# Reading a minibinder's interface with an Aha1-like domain

The target is Activator of Hsp90 ATPase homologue 1/2-like C-terminal domain-containing protein, from Actinomycetes.

Target sequence: MSETGKSHEVSKQVGRTKGAGWQIGVSKTIDRPVEEVWDFVTSPAGVAIWLGEGVTVLTAKGTGYQTTDGTHGELRSYRDLDRIRLTWQPPDWSHDTTLQLAVSPTGSGRARLVMHQERLADATEREQQRRHWQGVVTALAAAITAD

Starting minibinder sequence: NNLSPEAKRLLRELMKRLAKMDKVLEILENLNLDPKFMRKVEFIFVQAVFLRAYVDDGDMSAEEALERFEEYEKMYYDAIEDYIKSQ

Here is the predicted structure of the unmutated complex.
């Protein structure tokens, strides 16, 4: 079902912004405080879920990384208990993207985990990546709340 | 580096209003609404989330961030209103 049947202007703004290329965003509310969510997301186990295997903790601006499956990039910004911004290019792609991850408190001692990606090449890549990151935030939430 | 007192004020206003959008999103998530609608409002919300980051990183002024935030805020609540009326 196409979203373009409602408003062309709304669909255009939702998927694309000036200078940022095609974009996606996903989120998940997690029934844990922000500190617990952040600790997991930045732990080796968490990093393996959202970024990939073979990456150490990323805290210094400009630090390069490469996962065992060939995804690579560079840390752009790190703010403890808040957000990570990095470039992200999987193997065999001809371009990189910018990936951001943030956590924030919600009421009642819960946290929202948010992921955003920009500079995607087209609408097809956008939809493929949206599905991927939705799976990632779901997996992170499950891991964080596992007994 | 350091943000002016006015820039800090604008970011605090932005963050307060973003928190309200977050509370609304939590309510919507608990209502088992149409997935396409939920993806739309979630994406608008996510774009608003990272405006503070762009200011903090020096990529955007606080004034530009608040202006863009207000555009996303309008899109967000308009989308919710349109959906409710269409049900």
């Amino acid at each position: 079902m196409s979203e373009t049947g409602k408003s062309h202007e709304v669909s255009k703004q939702v998927g694309r912004t000036k200078g940022a290329g095609w974009q996606i965003g996903v989120s998940k509310t997690i029934d844990r405080p922000v500190e617990e969510v952040w600790d997991f997301v930045t732990s080796p186990a968490g990093v393996a879920i959202w970024l990939g295997e073979g990456v150490t903790v990323l805290t210094a601006k400009g630090t390069g990384y490469q996962t065992t499956d060939g995804t690579h990039g560079e840390l752009r910004s790190y703010r403890d208990l808040d957000r990570i911004r990095l470039t992200w290019q999987p193997p065999d792609w001809s371009h990189d993207t910018t990936l951001q991850l943030a956590v924030s408190p919600t009421g009642s001692g819960r946290a929202r985990l948010v992921m955003h990606q920009e500079r995607l090449a087209d609408a097809t890549e956008r939809e493929q990546q949206r599905r991927h990151w939705q799976g990632v935030v779901t997996a992170l939430a499950a891991a964080i709340t596992a007994d | 580096n350091n943000l002016s007192p006015e820039a800090k004020r604008l970011l605090r206003e932005l963050m307060k209003r973003l928190a309200k959008m977050d509370k609304v999103l939590e309510i919507l998530e608990n209502l088992n609404l149409d997935p396409k609608f939920m993806r739309k409002v979630e994406f608008i919300f996510v774009q608003a989330v990272f405006l503070r980051a762009y200011v903090d990183d020096g990529d955007m002024s606080a004034e530009e961030a608040l202006e863009r935030f207000e555009e996303y805020e309008k899109m967000y609540y308009d989308a919710i209103e349109d959906y409710i009326k269409s049900q």

Plausible as they may be, all the structures and binding effects here are computed predictions, not measurements.

## Along the binder's second helix

The binder's V46 nestles against target G25, V114 and H116. Could V46N cost the binder some of its predicted grip? Yes, the computed grip loosens drastically.

The variant has no reliable bound structure, so its contacts are unknown. Asparagine probably brings a polar amide into a spot suited to a small, greasy side chain. The starting sequence remains the working design, which takes up a change only when predicted binding improves.

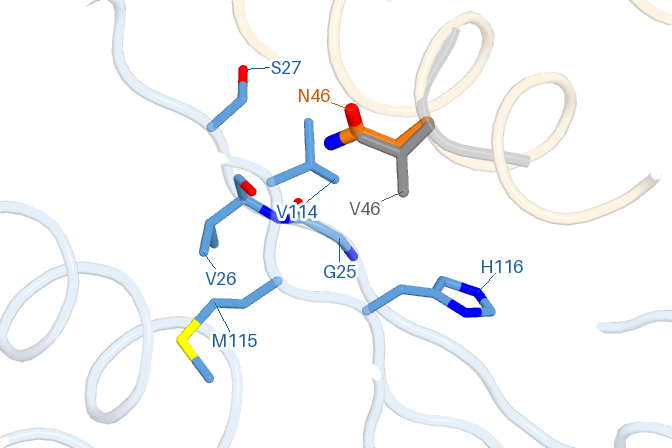
V46N near target G25, V114 and H116, with the old side chain in gray, the new one in orange and target residues in blue. Here and below, any dashes link polar atoms that lie close in one sampled model; the text counts only contacts that most of the models share.

Farther along, binder A53 rests against target R83, while binder D57 hydrogen-bonds to target S77 and forms salt bridges with R83 and R85. Assume A53L+D57N is introduced. Is binding predicted to drop? Yes, it is predicted to drop steeply.

L53 reaches target R83 and Q100, but N57 only grazes S77 and R85. Removing a negative charge beside these arginines is a likely cost, and the larger leucine may crowd them. The two effects cannot be separated here.

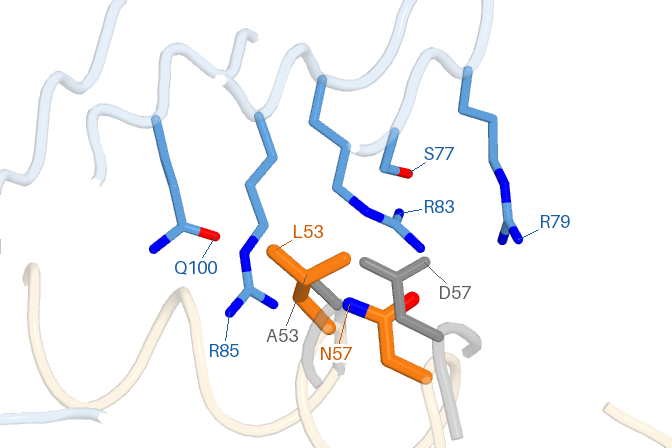
A53L+D57N beside target S77, R83, R85 and Q100.

Binder Y54 lies against target R85 and hydrogen-bonds to Q100. How does Y54L look for binding? Unremarkable, with predicted binding about unchanged.

Leucine loses the hydrogen bond and just brushes target R85, while binder E26 gains hydrogen bonds to the target loop at G107 and S108. Either the tyrosine contributes little or those gains offset its loss.

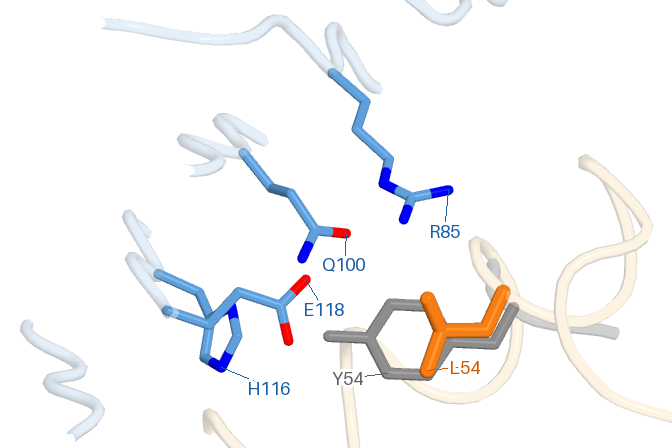
Y54L among target R85, Q100, H116 and E118.

Binder E42 sits against target V26 and S27, hydrogen-bonding to the serine's side chain and backbone. True or false: E42L would boost the binder's predicted affinity. False; computed affinity goes down.

Leucine touches the same residues without the hydrogen bonds, and the binder shifts on the target. Its shape may fit this strand too poorly to repay the polar contacts it gives up.

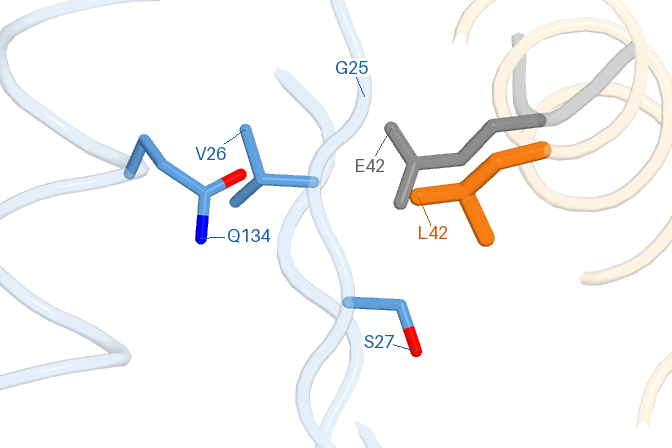
E42L next to target G25, V26 and S27.

## The first helix, its neighbor and a loop

On the binder's first helix, D22 forms a salt bridge with target R112. On the second, F43 leans on target Q23 and I24. If the binder carried D22Y+F43D, would it be expected to hold on more firmly? No, the modelled hold is about as firm as before.

Y22 lies against target R112 and hydrogen-bonds to S104, while D43 pairs with target R126. One site swaps a salt bridge for aromatic contact and the other does the reverse, so the effects may cancel, or both may be small.

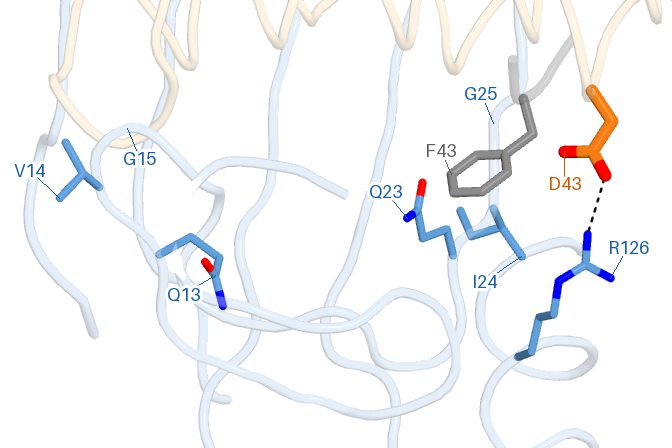
F43D with target Q23, I24 and R126 nearby.

Binder D22 is therefore still paired with target R112. Could D22K weaken the predicted grip? Yes, the modelled grip loosens.

Lysine finds hydrogen bonds to target S104 and the backbone of P105, but the R112 salt bridge disappears, as does the one between binder E26 and target R110. A positive charge is probably unwelcome near these arginines, a problem the neutral tyrosine does not have.

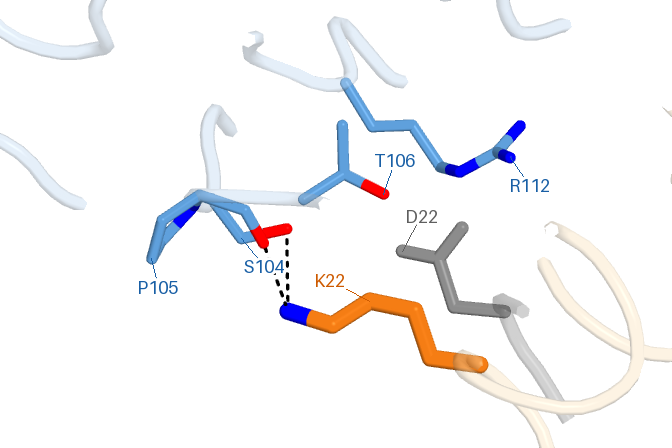
D22K beside target S104, P105 and R112.

Binder S61 sits in a loop and makes no lasting contact with the target. Suppose it changes, as S61T. Is binding predicted to fall? No, it is predicted to stay level.

Threonine also stays clear of the target, as one might expect of a conservative change away from the interface.

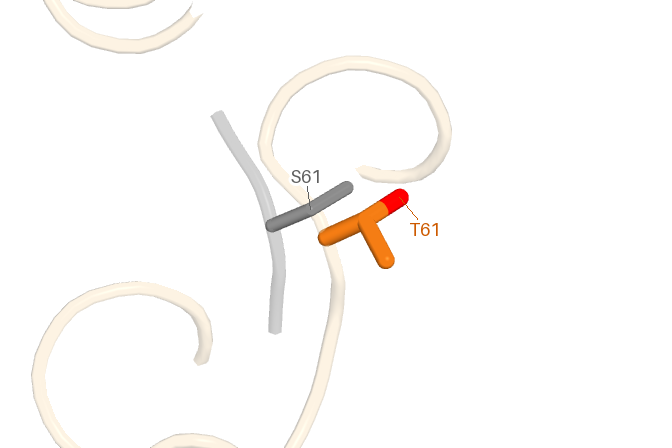
S61T, with no target residue close enough to be drawn.

## Across the target's strands

Back on the second helix, binder V49 makes only glancing contact with target V114. How does V49W look for binding? Poor; predicted binding deteriorates.

Tryptophan reaches target A102, and binder Q47 gains hydrogen bonds to target Q23 and H116, while binder D22 loses its close fit against target R112. The added contacts do not explain the decline, though such a large ring may be hard to accommodate.

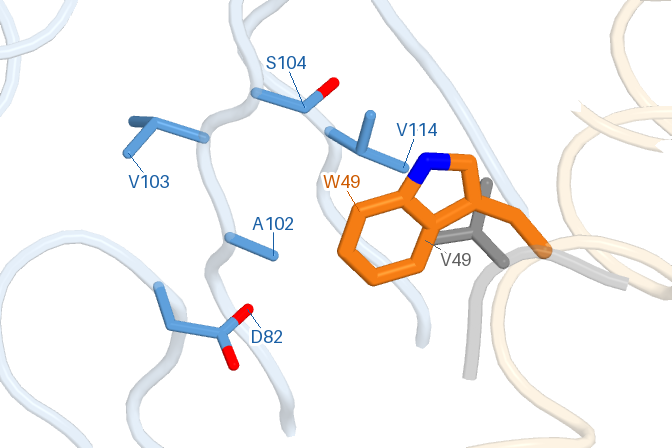
V49W near target A102, S104 and V114.

Binder A53 offers just a methyl group to target R83. True or false: A53E would raise the predicted affinity. False; the computed affinity falls.

Glutamate does form salt bridges with target R83 and R85, but binder D57 loses its hydrogen bond to target S77. The newcomer may compete with the binder acids already serving those arginines. Together with the variant containing A53L, this suggests that position 53 suits a small residue.

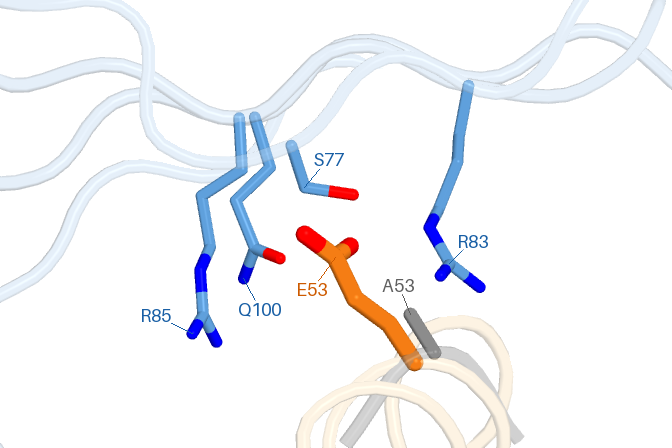
A53E facing target S77, R83 and R85.

Binder R52 makes a salt bridge with target D82, but also lies near the positive charge of R83. With R52A, would the binder be expected to hold the target more firmly? No, it is predicted to hold less firmly.

Alanine scarcely reaches target R83, and binder D56 no longer rests against target R79. The D82 salt bridge appears to be worth more than relief from the nearby repulsion.

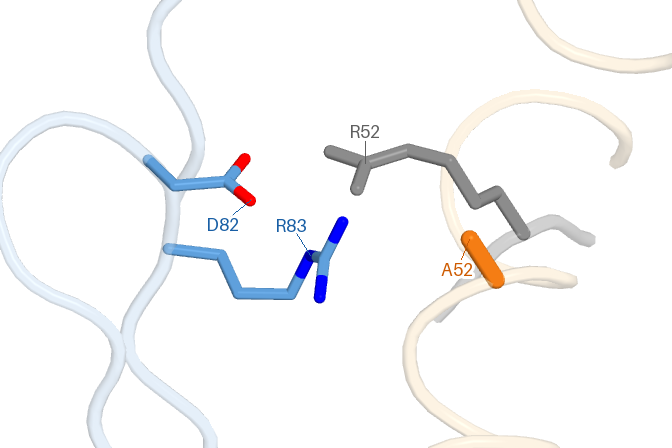
R52A opposite target D82 and R83.

Binder Q47 lightly brushes target V14 and Q23. Could Q47L cost some of the predicted grip? No, the computed grip tightens, and Q47L joins the working design.

Leucine makes only faint contact with target T17, Q23 and H116, so the contacts offer little explanation. One possibility is that glutamine's amide is awkward to satisfy at this edge of the interface.

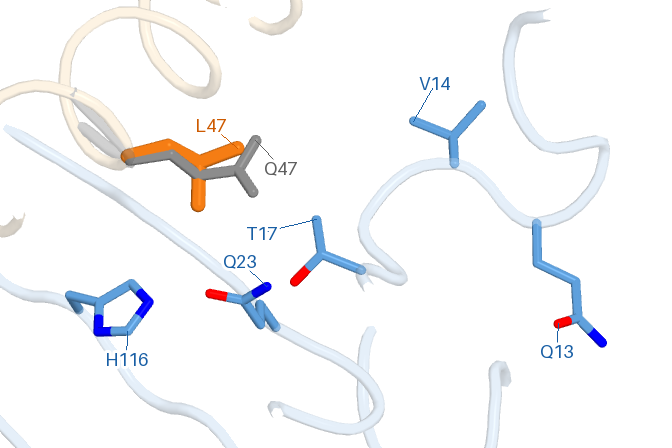
Q47L among target V14, T17, Q23 and H116.

In the new working design, K23 on the binder's first helix skims target G107, and binder F43 lies across target G15, Q23 and I24. Assume K23L+F43T is introduced. Is binding predicted to drop? Yes, it is predicted to drop.

L23 has no stable target contact, while T43 touches target V14 and hydrogen-bonds to the backbone of G25. Threonine may be too small to replace the ring, and it lacks the salt bridge that aspartate makes here. K23L could also share the blame.

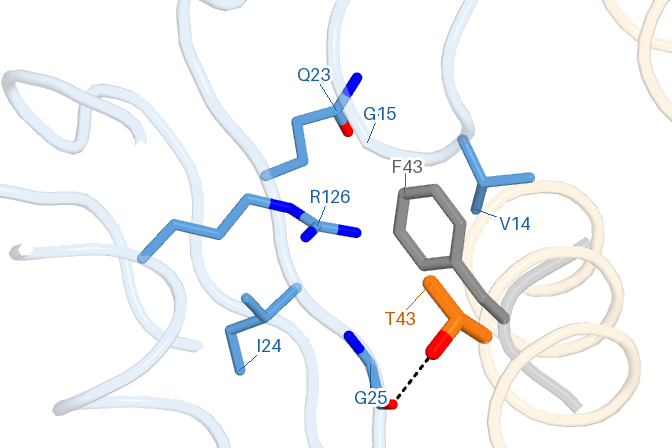
F43T near target V14, G15, Q23, I24 and G25.

Near the end of the second helix, binder D56 now lies against target R79 and R83 and forms salt bridges with them. How does D56E look for binding? Promising: predicted binding improves, and the working design takes D56E alongside Q47L.

Glutamate keeps those salt bridges, although it approaches the like-charged target D82. Binder D57 regains a salt bridge to target R83, and binder Y54 settles against target Q100 while losing a hydrogen bond to E118. The extra methylene may let the acids meet the arginines with less strain.

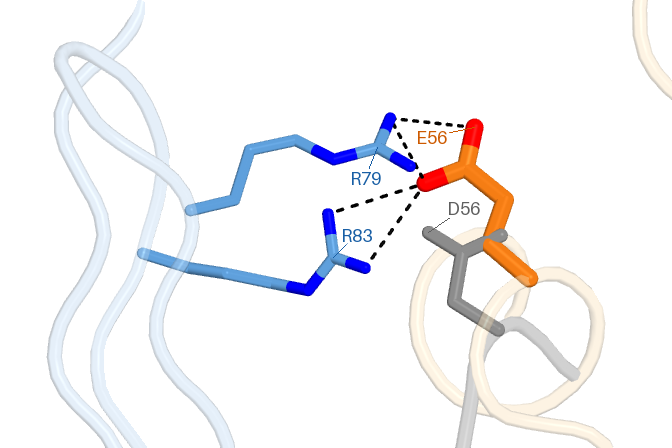
D56E beside target R79 and R83.

## The rim near target R130, and the binder's third helix

Early in the second helix, binder R39 touches target R130, bringing like charges together. Binder R68, on the third helix, has no persistent target contact. True or false: R39E+R68K would boost the predicted affinity. False; computed affinity stays level.

E39 forms a salt bridge with target R130 but also comes near target E127. It may simply exchange one repulsion for another.

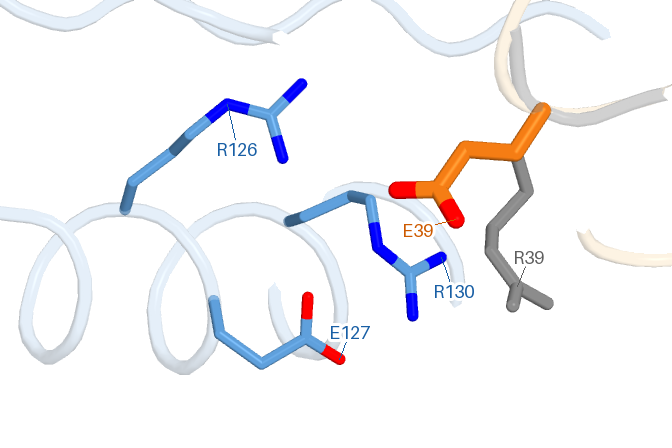
R39E near target R126, E127 and R130, with the old binder laid onto the new pose.

Now take binder R68 alone, still without a regular partner on the target. Would R68K give a firmer predicted hold? No, the modelled hold is much as before.

Lysine makes no lasting contact either. This suggests that R39E is also close to neutral in the preceding pair.

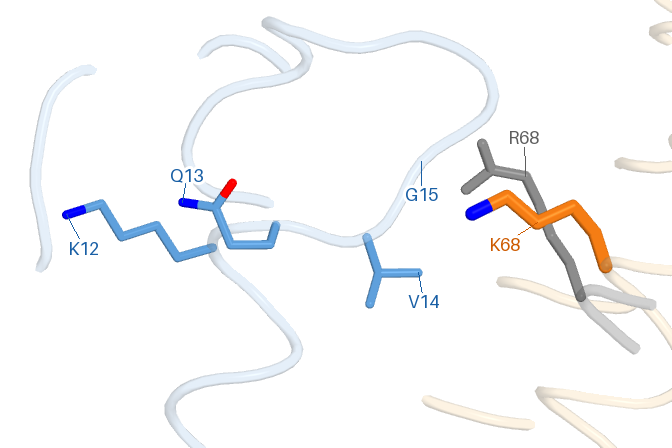
R68K with target K12, Q13, V14 and G15.

## The second helix's center and its flanks

Binder V46 still fits against target G25, V114 and H116. Could V46Y cost the binder some of its predicted grip? Yes, the computed grip loosens sharply.

Tyrosine spreads over target G25, V26, S27 and V114 and hydrogen-bonds to S27. However, the binder shifts, and its D22 and E26 lose contacts with target T106. The ring seems too large for the site, which, given the asparagine result, probably needs something both compact and nonpolar.

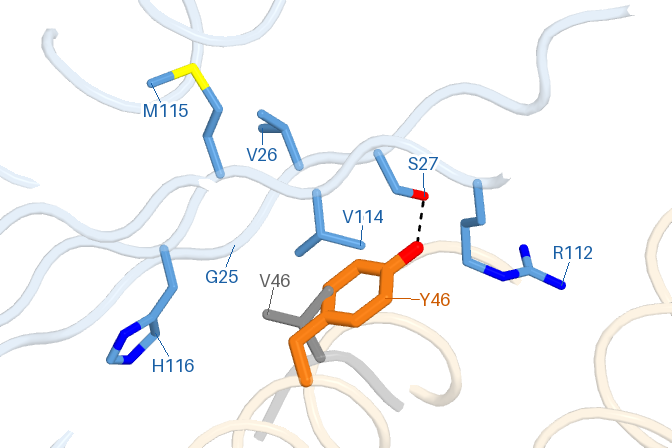
V46Y among target G25, V26, S27, V114 and H116.

Binder R39 remains beside the like-charged target R130. Assume R39P is introduced. Is binding predicted to drop? No, it is predicted to hold steady.

Proline has no sustained target contact, and binder E42 loses its contact with target V26 and its bond to the S27 backbone. Less repulsion may balance these losses, and proline is generally easier to tolerate near a helix's start than in its middle.

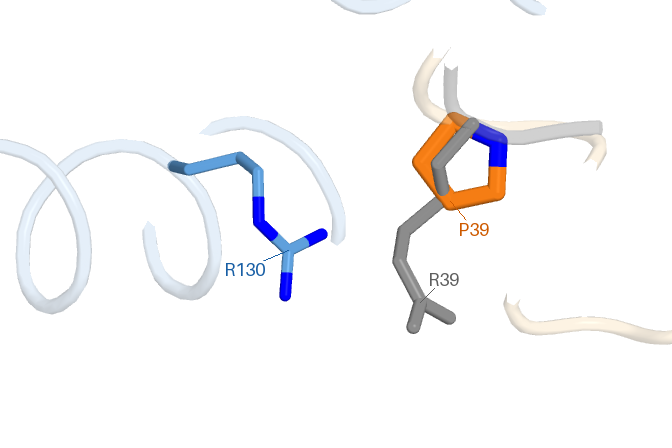
R39P opposite target R130.

With binder R39 against target R130, and binder E42 touching target V26 and hydrogen-bonding to S27, how does R39Q+E42V look for binding? Promising: predicted binding improves, and both changes enter the working design.

Q39 keeps the contact with target R130 without the repulsion, and V42 sits against target V26 and S27. Leucine and valine both forfeit the hydrogen bonds at position 42, so valine's more compact shape may be what suits the strand. Neither change is tested alone, however, so the credit belongs to the pair.

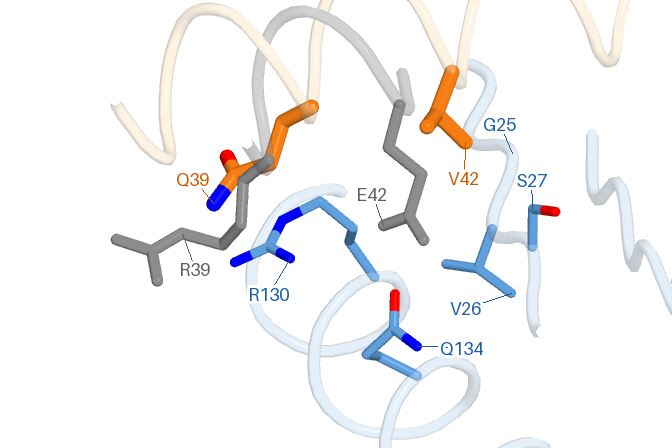
R39Q+E42V beside target V26, S27 and R130.

Binder L47 now grazes target V14, Q23 and H116. True or false: L47K would raise the predicted affinity. False; computed affinity stays about level, and leucine is kept.

The binder shifts, bringing its K47 against target S7 and its F43 against target G5. Since lysine does about as well as leucine, this position does not seem to require a strictly nonpolar residue.

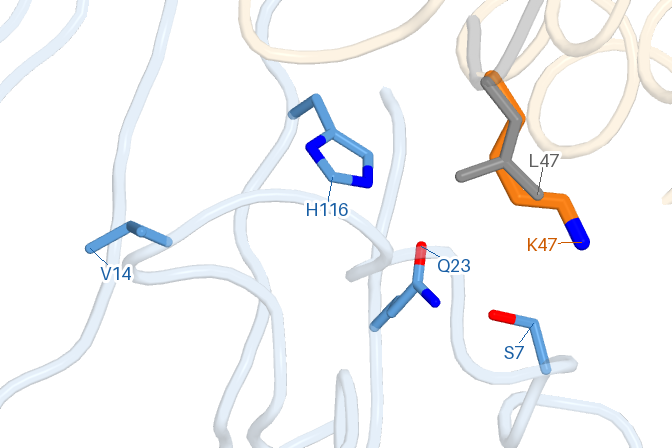
L47K near target S7, V14, Q23 and H116.

## The interface as a whole

The best design in the series carries R39Q+E42V+Q47L+D56E. It is predicted to bind far better than the starting sequence, and its interface is modelled with confidence.

Final minibinder sequence: NNLSPEAKRLLRELMKRLAKMDKVLEILENLNLDPKFMQKVVFIFVLAVFLRAYVEDGDMSAEEALERFEEYEKMYYDAIEDYIKSQ

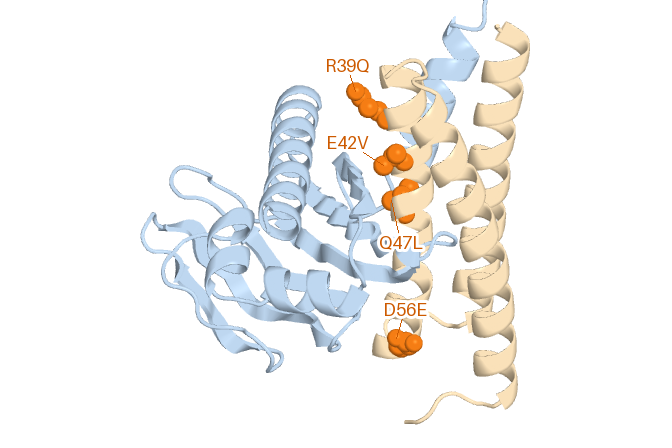
The whole final complex, with the target in pale blue, the binder in pale orange and the side chains that differ from the start as orange spheres.

The predictions favor a helix that lays a closely fitted nonpolar face across the target's strands. Binder V46 meets target G25, V114 and H116, with binder V42 and F43 covering the strand from Q23 to S27. Binder F50, which is never varied, spans target Q100 to A102 as well as V114 and H116.

Around that center, they favor charges that complement an arginine-rich surface. Binder D22, E26 and E29 face target R110 and R112, while binder E56 and D57 engage target R79, R83 and R85. Glutamate is preferred to aspartate at binder position 56, and binder R52 is worth keeping for its salt bridge to target D82. Binder positions 39 and 47 are more forgiving, although leucine is favored over glutamine at 47.

On the binder, the predictions argue against a polar or bulky residue at 46, tryptophan at 49, a larger side chain at 53, leucine at 42 and a positive charge at 22. Neutralizing D57 and shrinking F43 to threonine also look risky, though each is seen only with another change. Several variants add contacts yet lose predicted affinity, so a side chain should first fit the space this target offers.